The target is the ABM domain-containing protein from Loktanella sp. IMCC34160.

Target sequence: MGRLLCRGPQGPAPAESAIRTVLGACGLMAKARLLVELDVRPDAAEAFVAMFRDEFISRSRTEAGCETYELWFEADRPARMTIIEVWSSAEDLDVHLAQDWFSVWAPKMEAAQATPLVVRRMVSAEN

Starting binder sequence: QDPPIFSDDWYKALFRKYIRRARNAESPEERARLTRIARLIQRALQIMGVDTSDLEKALEEAEQ

Predicted starting complex, target first:
């Protein structure tokens, strides 16, 4: 009854099937790990970094389950940035995304982007 | 296919996930915890300007 796992896409390649099996076995206590890729308008980049530090980093790091919350720049293209996030659980991430302050500031983050941000949900090989 | 992250529909789907879990909770403590999360999601939708009166009914039922 409780052992039904998510089914993968129809017809996966053998390597993808093996990866999905590992992900299923690890999912019971899995952390939520995100890479959020940002394409910040160059004319907005300095203001965005200040706002992100002051309104996103400062608040997120105080929240239950926040293990990592950082902003990284691509070395040769510093307006290309990535938010590195690790939460103790998917539920802690969901609570973070539902905070009142997040709903206030997320539109301002989106407005600084030249193209829509991309969220990649990651799983550690080590769990 | 999936609603864009942070859209109204994305938050509505997240709300429904937590309401379903709260209704199926095995203890009053777990139900209360899951219901508090659903209320946070309702609040996010309200800040976005979405009418949440139907969501309030679901929350009241889950709190039974």
């Amino acid at each position: 009854m409780g052992r039904l796992l998510c089914r993968g896409p129809q017809g996966p390649a053998p390597a993808e099937s093996a990866i999905r099996t590992v992900l299923g076995a690890c999912g019971l206590m899995a952390k939520a790990r995100l890479l959020v890729e940002l394409d910040v308008r160059p004319d907005a980049a300095e203001a965005f970094v200040a706002m992100f530090r002051d309104e996103f980093i400062s608040r997120s790091r105080t929240e239950a389950g926040c293990e990592t919350y950082e902003l990284w720049f691509e070395a040769d293209r510093p307006a290309r940035m990535t938010i590195i996030e690790v939460w103790s659980s998917a539920e802690d991430l969901d609570v973070h995304l539902a905070q009142d302050w997040f709903s206030v500031w997320a539109p301002k983050m989106e407005a600084a982007q030249a193209t829509p941000l991309v969220v990649r949900r990651m799983v550690s090989a080590e769990n | 296919q999936d609603p864009p992250i942070f859209s109204d529909d994305w938050y509505k789907a997240l709300f429904r996930k937590y309401i379903r879990r709260a209704r199926n909770a095995e203890s009053p403590e777990e139900r209360a915890r899951l219901t508090r999360i659903a209320r946070l999601i309702q609040r996010a939708l309200q800040i976005m300007g979405v009418d949440t009166s139907d969501l309030e009914k679901a929350l009241e039922e889950a709190e039974q």

All structures and effects on binding here are a model's predictions, not measurements.

Round 1 makes W10F and R16E in the binder's first helix, and by the model the result is more likely to bind. Phe10 rests against target Leu97 just as the larger tryptophan did, and position 16 has no lasting contact with either charge. The difference appears at binder Phe6, which leaves target Leu97 and gains target Ala106, Met109 and Glu110. A smaller ring at position 10 may let the neighboring loop settle differently, though neither mutation is tested alone. Both are kept, and this design becomes the baseline, the best so far.

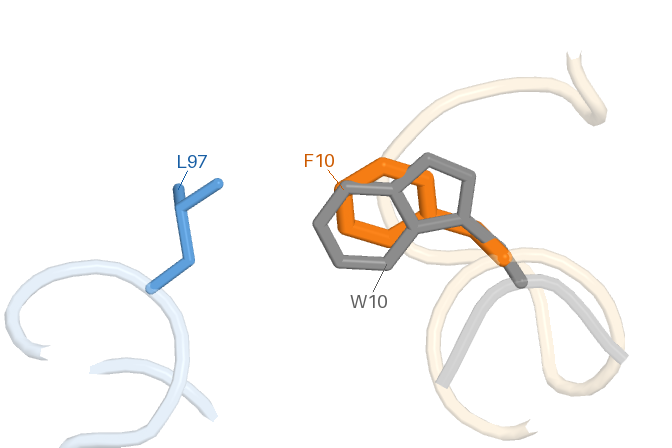
W10F beside target Leu97, with the old side chain in gray, the new one in orange and the target's residues in blue. Each close-up shows one of several predicted models, with close polar atoms joined by dashes; some don't hold up in repeat predictions, and the text doesn't count them.

Round 2 tries I5P, M48K and A58L, which leave the binder far less likely to bind in the model. No reliable complex emerges. In the baseline, Ile5 lies in the binder's opening loop against target Leu97 and Val119, while binder Met48 in the second helix and Ala58 in the third have no regular partners on the target. These contacts do not explain so large a loss, and the mutations are dropped.

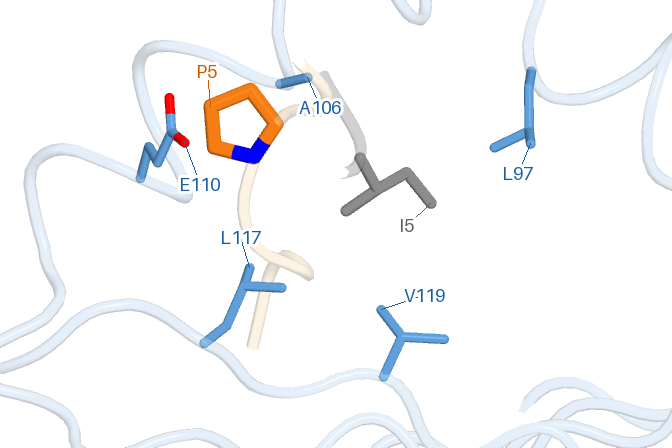
I5P overlaid on the baseline pose, near target Leu97, Leu117 and Val119.

In round 3, F6Y, L14F, K17N and I47V make predicted binding less likely. Binder Asn17 loses the salt bridge that lysine made with target Asp94, and the shorter Val47 only grazes target Asp100 and Ser103, where isoleucine sat firmly. Binder Tyr6 trades target Glu110 and Leu117 for Leu97, and binder Phe14 extends to target Leu97 and Ala98. Meanwhile binder Phe10 comes off target Leu97 and binder Tyr18 off target Glu91, suggesting that the added bulk displaces existing packing. The baseline stays.

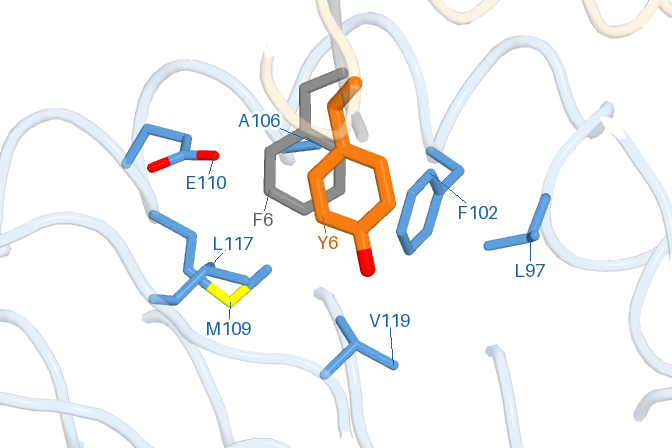
F6Y among target Leu97, Phe102, Ala106 and Met109.

Round 4 combines I5F, Y18L, A44E and M48R. The model finds this variant far less likely to bind and cannot place it with confidence. Binder Tyr18 lay against target Glu91 and Asp94 and formed a hydrogen bond to Asp94, which a leucine side chain cannot do. Binder Ala44 sat against target Ala98, where glutamate may be too large and too near the acidic target Asp100. Either could account for the loss, although their effects cannot be separated from those at positions 5 and 48. None is kept.

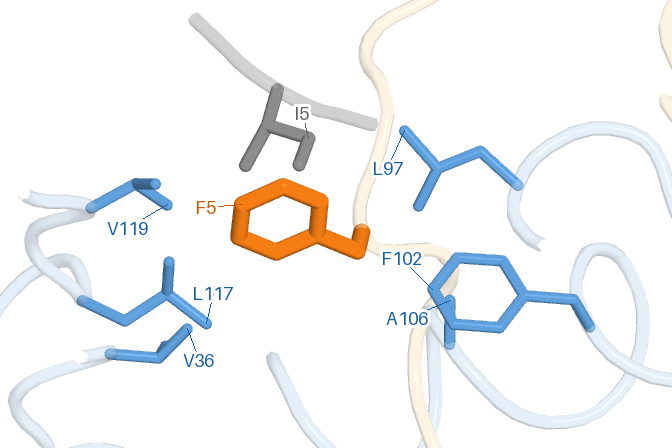
I5F superimposed on the baseline pose, with target Leu97, Phe102, Leu117 and Val119.

With I5P and K12I in round 5, the design is about as likely to bind as the baseline, by the model. Binder Pro5 keeps target Val119 and exchanges target Leu97 for Leu117, while position 12 stays out of the interface. Proline's nonpolar ring seems an adequate substitute for isoleucine on this hydrophobic patch, so proline alone is unlikely to explain round 2. With no gain, the baseline is unchanged.

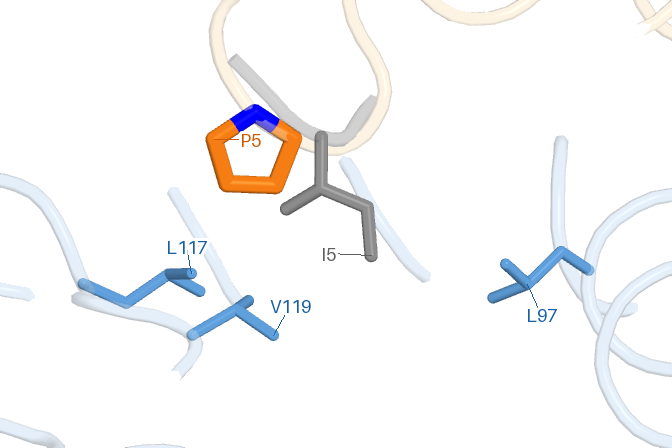
I5P next to target Leu97, Leu117 and Val119.

Round 6 introduces I5Y, Y18L and I47K, and modelled binding becomes far less likely. There is no dependable pose to inspect. The binder's two isoleucines covered separate areas, Ile5 at target Leu97 and Val119, and Ile47 at target Asp100 and Ser103. Y18L is the mutation shared with round 4, which adds to the suspicion that the tyrosine's ring and its hydrogen bond to target Asp94 matter. The variant is set aside.

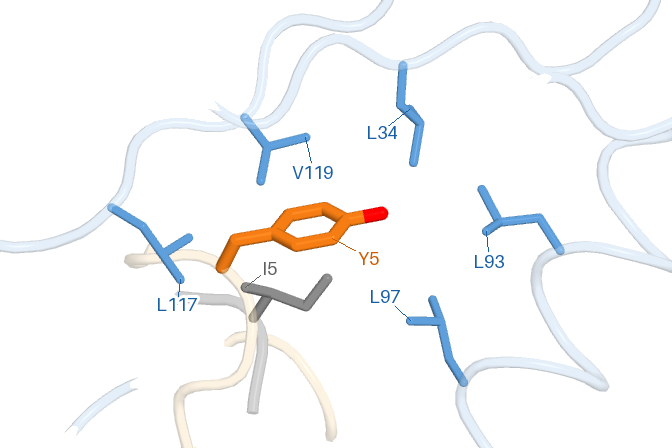
I5Y with target Leu93, Leu97, Leu117 and Val119.

Round 7 brings Y11E, L14I, L40D and M48L, giving a design that the model rates far less likely to bind and leaves without a settled position. Binder Tyr11 both pressed on target Leu97 and hydrogen-bonded to its backbone, whereas a charged glutamate offers neither a ring nor a donor. Binder Leu14 lay on target Asp94, and binder Leu40 skimmed target Val95 and Ala98. New carboxylates at positions 11 and 40 probably suit this mix of nonpolar and acidic residues poorly. The baseline stands.

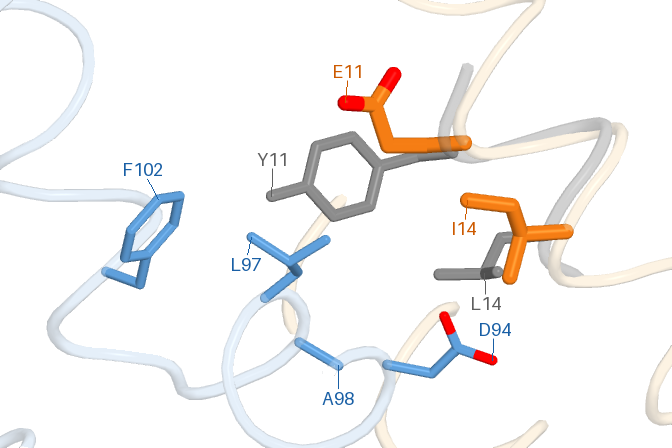
Y11E and L14I laid over the baseline pose, beside target Asp94, Leu97, Ala98 and Phe102.

The mutations of round 8 are R33K, I37G, L40I and M48A, all in the second helix. Binding is far less likely according to the model, which finds no convincing arrangement. Binder Arg33 formed a salt bridge with target Glu91, and binder Ile37 covered target Glu91 and Val95. Lysine retains the charge but changes its reach and geometry, while glycine removes the packing side chain and tends to loosen a helix. Both are plausible causes, and all four mutations are discarded.

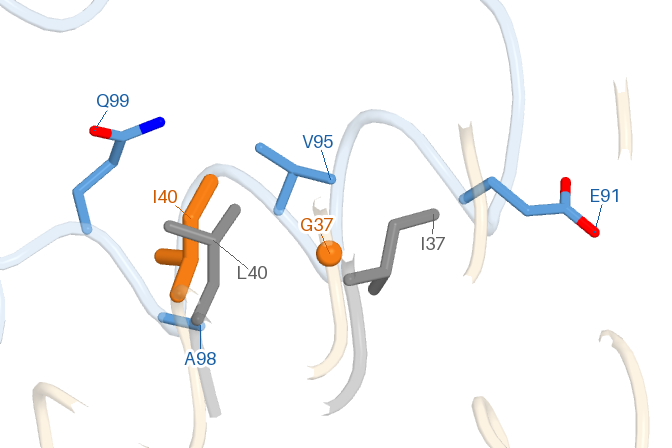
L40I and I37G opposite target Glu91, Val95, Ala98 and Gln99.

Round 9 pairs I5P with M48K, and the pair is predicted to be far less likely to bind. The binder shifts on the target. Its Pro5 holds only target Val119, its Phe6 loses target Ala106, and its Ile37 loses target Glu91. Binder Lys48, like the methionine before it, makes no persistent contact. Thinner packing fits the outcome, but the contacts do not reveal why this pair moves the binder when I5P was tolerated in round 5. Neither mutation is retained here.

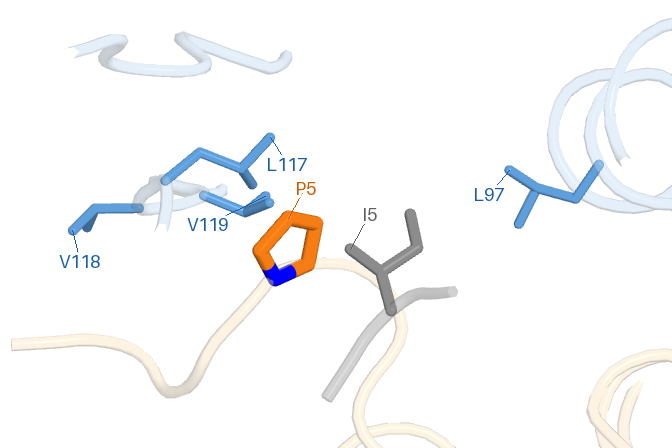
I5P near target Leu97, Leu117, Val118 and Val119.

In round 10, Y11V and L34E yield a binder far less likely to bind, by the model, and its placement is uncertain. Valine is hydrophobic, but it lacks the length and hydroxyl with which binder Tyr11 reached the backbone of target Leu97. Binder Leu34 only brushed target Glu91, yet a glutamate there could bring like charges together. Lost anchoring and new repulsion may both contribute, and the baseline remains.

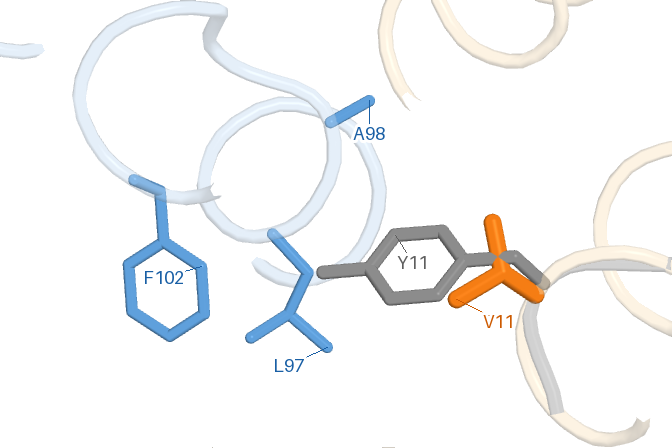
Y11V placed on the baseline pose, with target Leu97, Ala98 and Phe102.

Round 11 tests L14I and Y18H in the first helix. The model judges binding far less likely, although the contacts change little. Binder Ile14 still meets target Asp94. Binder His18 still touches target Glu91 and hydrogen-bonds to target Asp94, but no longer packs against that aspartate, and binder Phe6 slips off target Ala106. A hydrogen bond may be insufficient without tyrosine's larger ring, or the beta-branched isoleucine may fit the helix less well than leucine. Both are dropped.

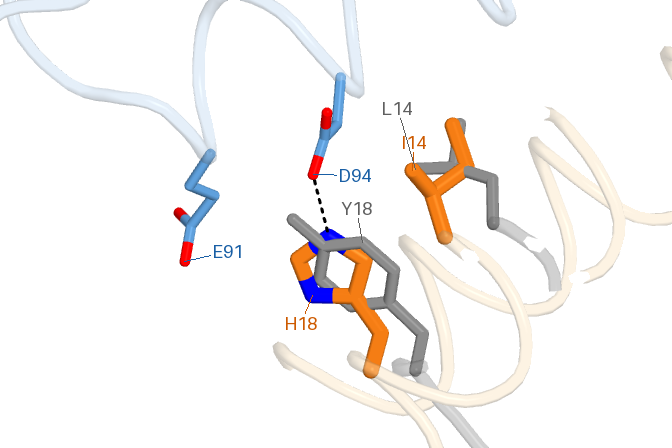
Y18H and L14I facing target Glu91 and Asp94.

Round 12 applies I5Y, F6G, K17R and I47K, with essentially no change in the modelled likelihood of binding. Binder Tyr5 keeps target Leu97 and Val119, and binder Lys47 keeps target Asp100 and Ser103. Gly6, however, gives up all of the phenylalanine's packing, and binder Arg17 merely grazes target Asp94 in place of a salt bridge. Either those contacts are dispensable or the other mutations make up for them, perhaps through a larger ring at position 5 and a positive charge near target Asp100. The baseline is not replaced.

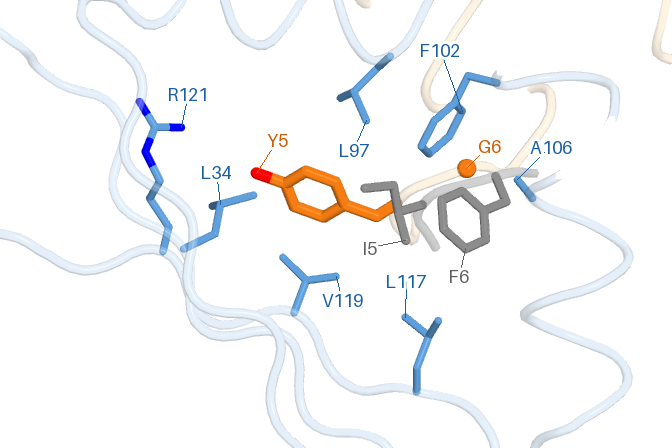
I5Y and F6G beside target Leu97, Phe102, Ala106, Leu117 and Val119.

Round 13 makes D8P, M48K and A58L, and the model considers the design more likely to bind. Binder Lys48 lightly touches target Ser103, while positions 8 and 58 remain out of contact, so the interface offers little explanation. Proline often suits the start of a helix and may steady the binder's first helix at position 8. M48K and A58L also appeared in round 2, with I5P in place of D8P, which shows how much an outcome depends on the combination. All three enter the baseline.

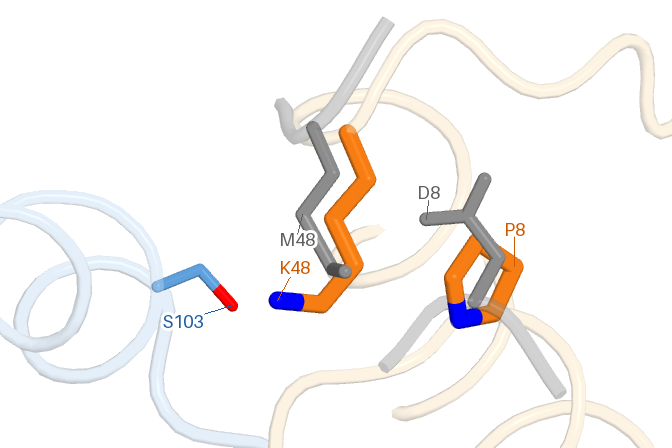
M48K and D8P, shown with target Ser103.

In round 14, I5P, F6Y, A13L and S27T make binding more likely, by the model. Binder Ile5 had been touching only target Val119, and Pro5 adds target Leu117. Binder Tyr6 keeps target Phe102 and Leu117 and gains Leu97, while letting go of target Ala106, Met109 and Glu110. Positions 13 and 27 make no steady contact. A stiffer loop may fit the hydrophobic patch well alongside binder Pro8, but both loop mutations appeared earlier without a gain, so neither can claim the credit. All four are carried forward.

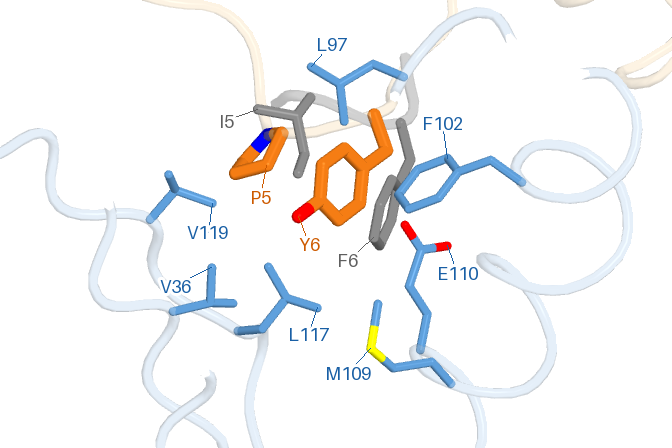
F6Y and I5P among target Leu97, Phe102, Leu117 and Val119.

Round 15 substitutes Y18F, R21T and R33V. By the model, this binder is far less likely to bind, and no trustworthy complex forms. Phenylalanine lacks the hydroxyl that linked binder Tyr18 to target Asp94, and neither threonine nor valine can replace the salt bridges from binder Arg21 and Arg33 to target Glu91. The result suggests that this acidic patch needs polar and positive partners, without showing which matters most. The baseline is kept.

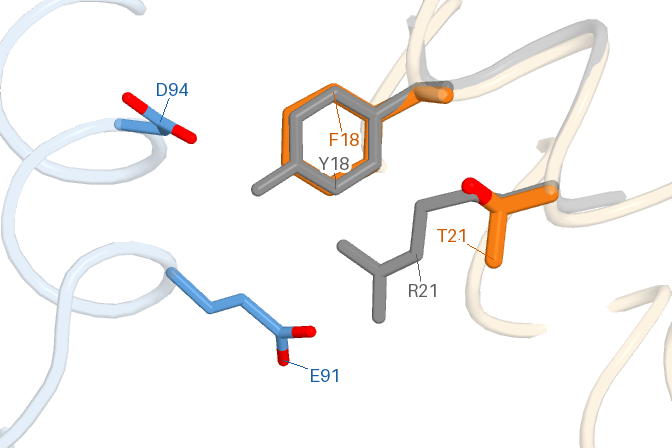
Y18F and R21T overlaid on the baseline pose at target Glu91 and Asp94.

Y18L, R43D, A44E and I47K follow in round 16, where the prediction is that binding is far less likely. The binder finds no clear seat. Its Arg43 lay along target Asp100 and formed a salt bridge with it, so aspartate probably turns attraction into repulsion, with binder Glu44 adding another negative charge next door. Binder Tyr18 is lost again too. I47K is a weaker suspect, having been tolerated in round 12. The set is rejected.

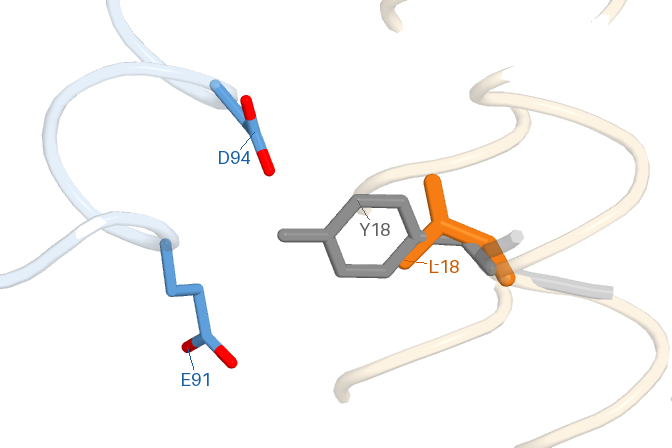
Y18L superimposed on the baseline pose, beside target Glu91 and Asp94.

Round 17 tries Y11M, K17E, I47F and K48L, a combination far less likely to bind in the model, with no well-defined pose. Methionine cannot reproduce the hydrogen bond from binder Tyr11 to the backbone of target Leu97. Binder Glu17 puts a negative charge where lysine paired with target Asp94, plausibly a harsher change than loosening that pair in round 12. Any effect of binder Phe47 and Leu48 near target Ser103 cannot be separated out. Nothing is carried forward.

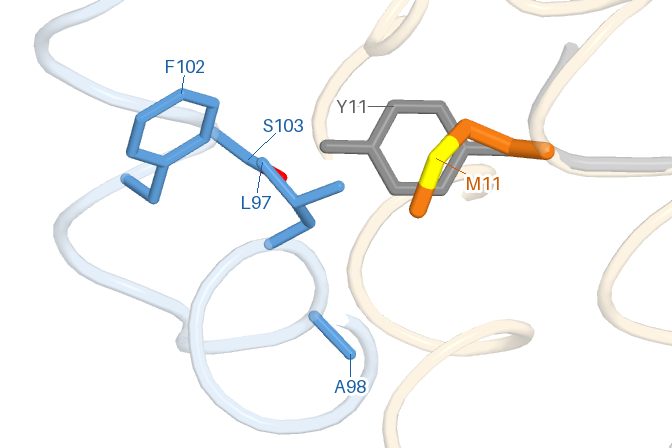
Y11M laid onto the baseline pose, near target Leu97, Ala98, Phe102 and Ser103.

With F10L, Y11F, A44V and K48E in round 18, the model makes binding far less likely and cannot position the binder reliably. Binder Phe10 and Tyr11 both rested on target Leu97, and the mutations take the ring from one and the hydroxyl from the other. Binder Val44 adds bulk where alanine just reached target Ala98 and Ser103, and position 48 reverses charge. The loss is consistent with a role for the tyrosine's hydrogen bond, without isolating it. The baseline holds.

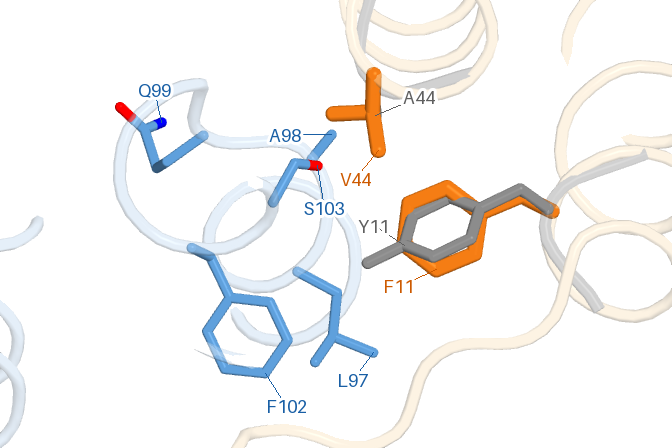
Y11F and A44V placed on the baseline pose, with target Leu97, Ala98, Phe102 and Ser103.

Round 19 combines L14I, R33L and L40I, and the variant is computed to be far less likely to bind. Binder Ile14 and Ile40 touch the same residues as the leucines did. Binder Leu33, however, loses arginine's salt bridge to target Glu91 and meets target Ile19 instead. Farther along the helix, binder Ala44 settles on target Ala98, while binder Arg43 and Ile47 lose their packing on target Asp100 and Ser103, respectively. Removing the charged anchor may reseat the second helix. These mutations are not kept.

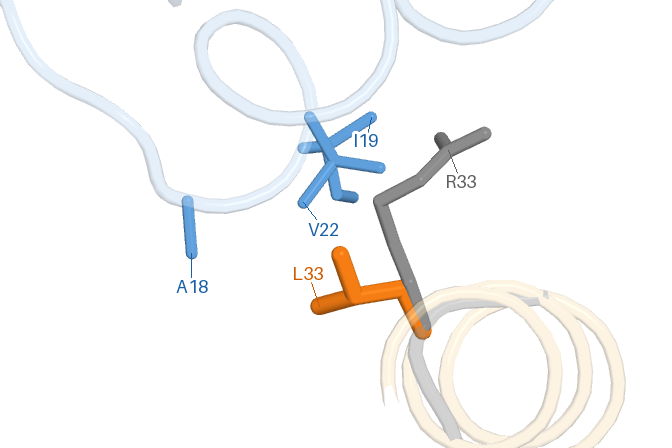
R33L near target Ala18, Ile19 and Val22, with the earlier binder laid onto the new pose.

The best design is the baseline from round 14, which by the model is far more likely to bind than the starting binder and has a confidently predicted interface. It carries I5P, F6Y, D8P, W10F, A13L, R16E, S27T, M48K and A58L.

Final binder sequence: QDPPPYSPDFYKLLFEKYIRRARNAETPEERARLTRIARLIQRALQIKGVDTSDLEKLLEEAEQ

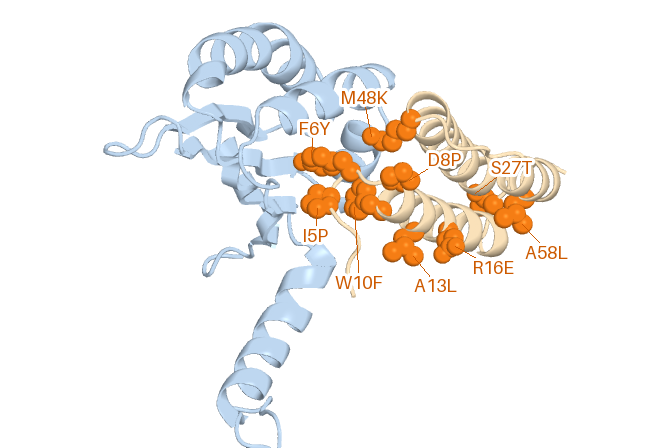
The whole final complex, with the target in pale blue, the binder in pale orange and side chains that differ from the start as orange spheres.

The predictions favor a binder that meets the target's acidic residues with positive charges and hydrogen-bond donors. Binder Arg21 and Arg33 pair with target Glu91, binder Lys17 and Tyr18 with target Asp94, and binder Arg43 with target Asp100. Nonpolar packing from the binder's Leu14, Ile37 and Ile47 accompanies these pairs, although lysine can also serve at position 47. Target Leu97 is covered by aromatic rings at binder positions 6, 10 and 11, with Tyr11 also bonding to its backbone. Every variant that replaces binder Tyr11, Tyr18 or Arg33 fares far worse, making these the clearest residues to preserve, though none is changed alone.

The binder's opening loop has more freedom, depending on the rest of the sequence, and the favored combination has Pro5 and Tyr6 on the hydrophobic patch around target Phe102, Leu117 and Val119. The predictions argue against acidic side chains facing the target's acids, and against removing either anchoring tyrosine's hydroxyl or the side chain at binder position 37. With the same caution about combined mutations, they favor keeping leucine at binder positions 14 and 40 and a small alanine at position 44.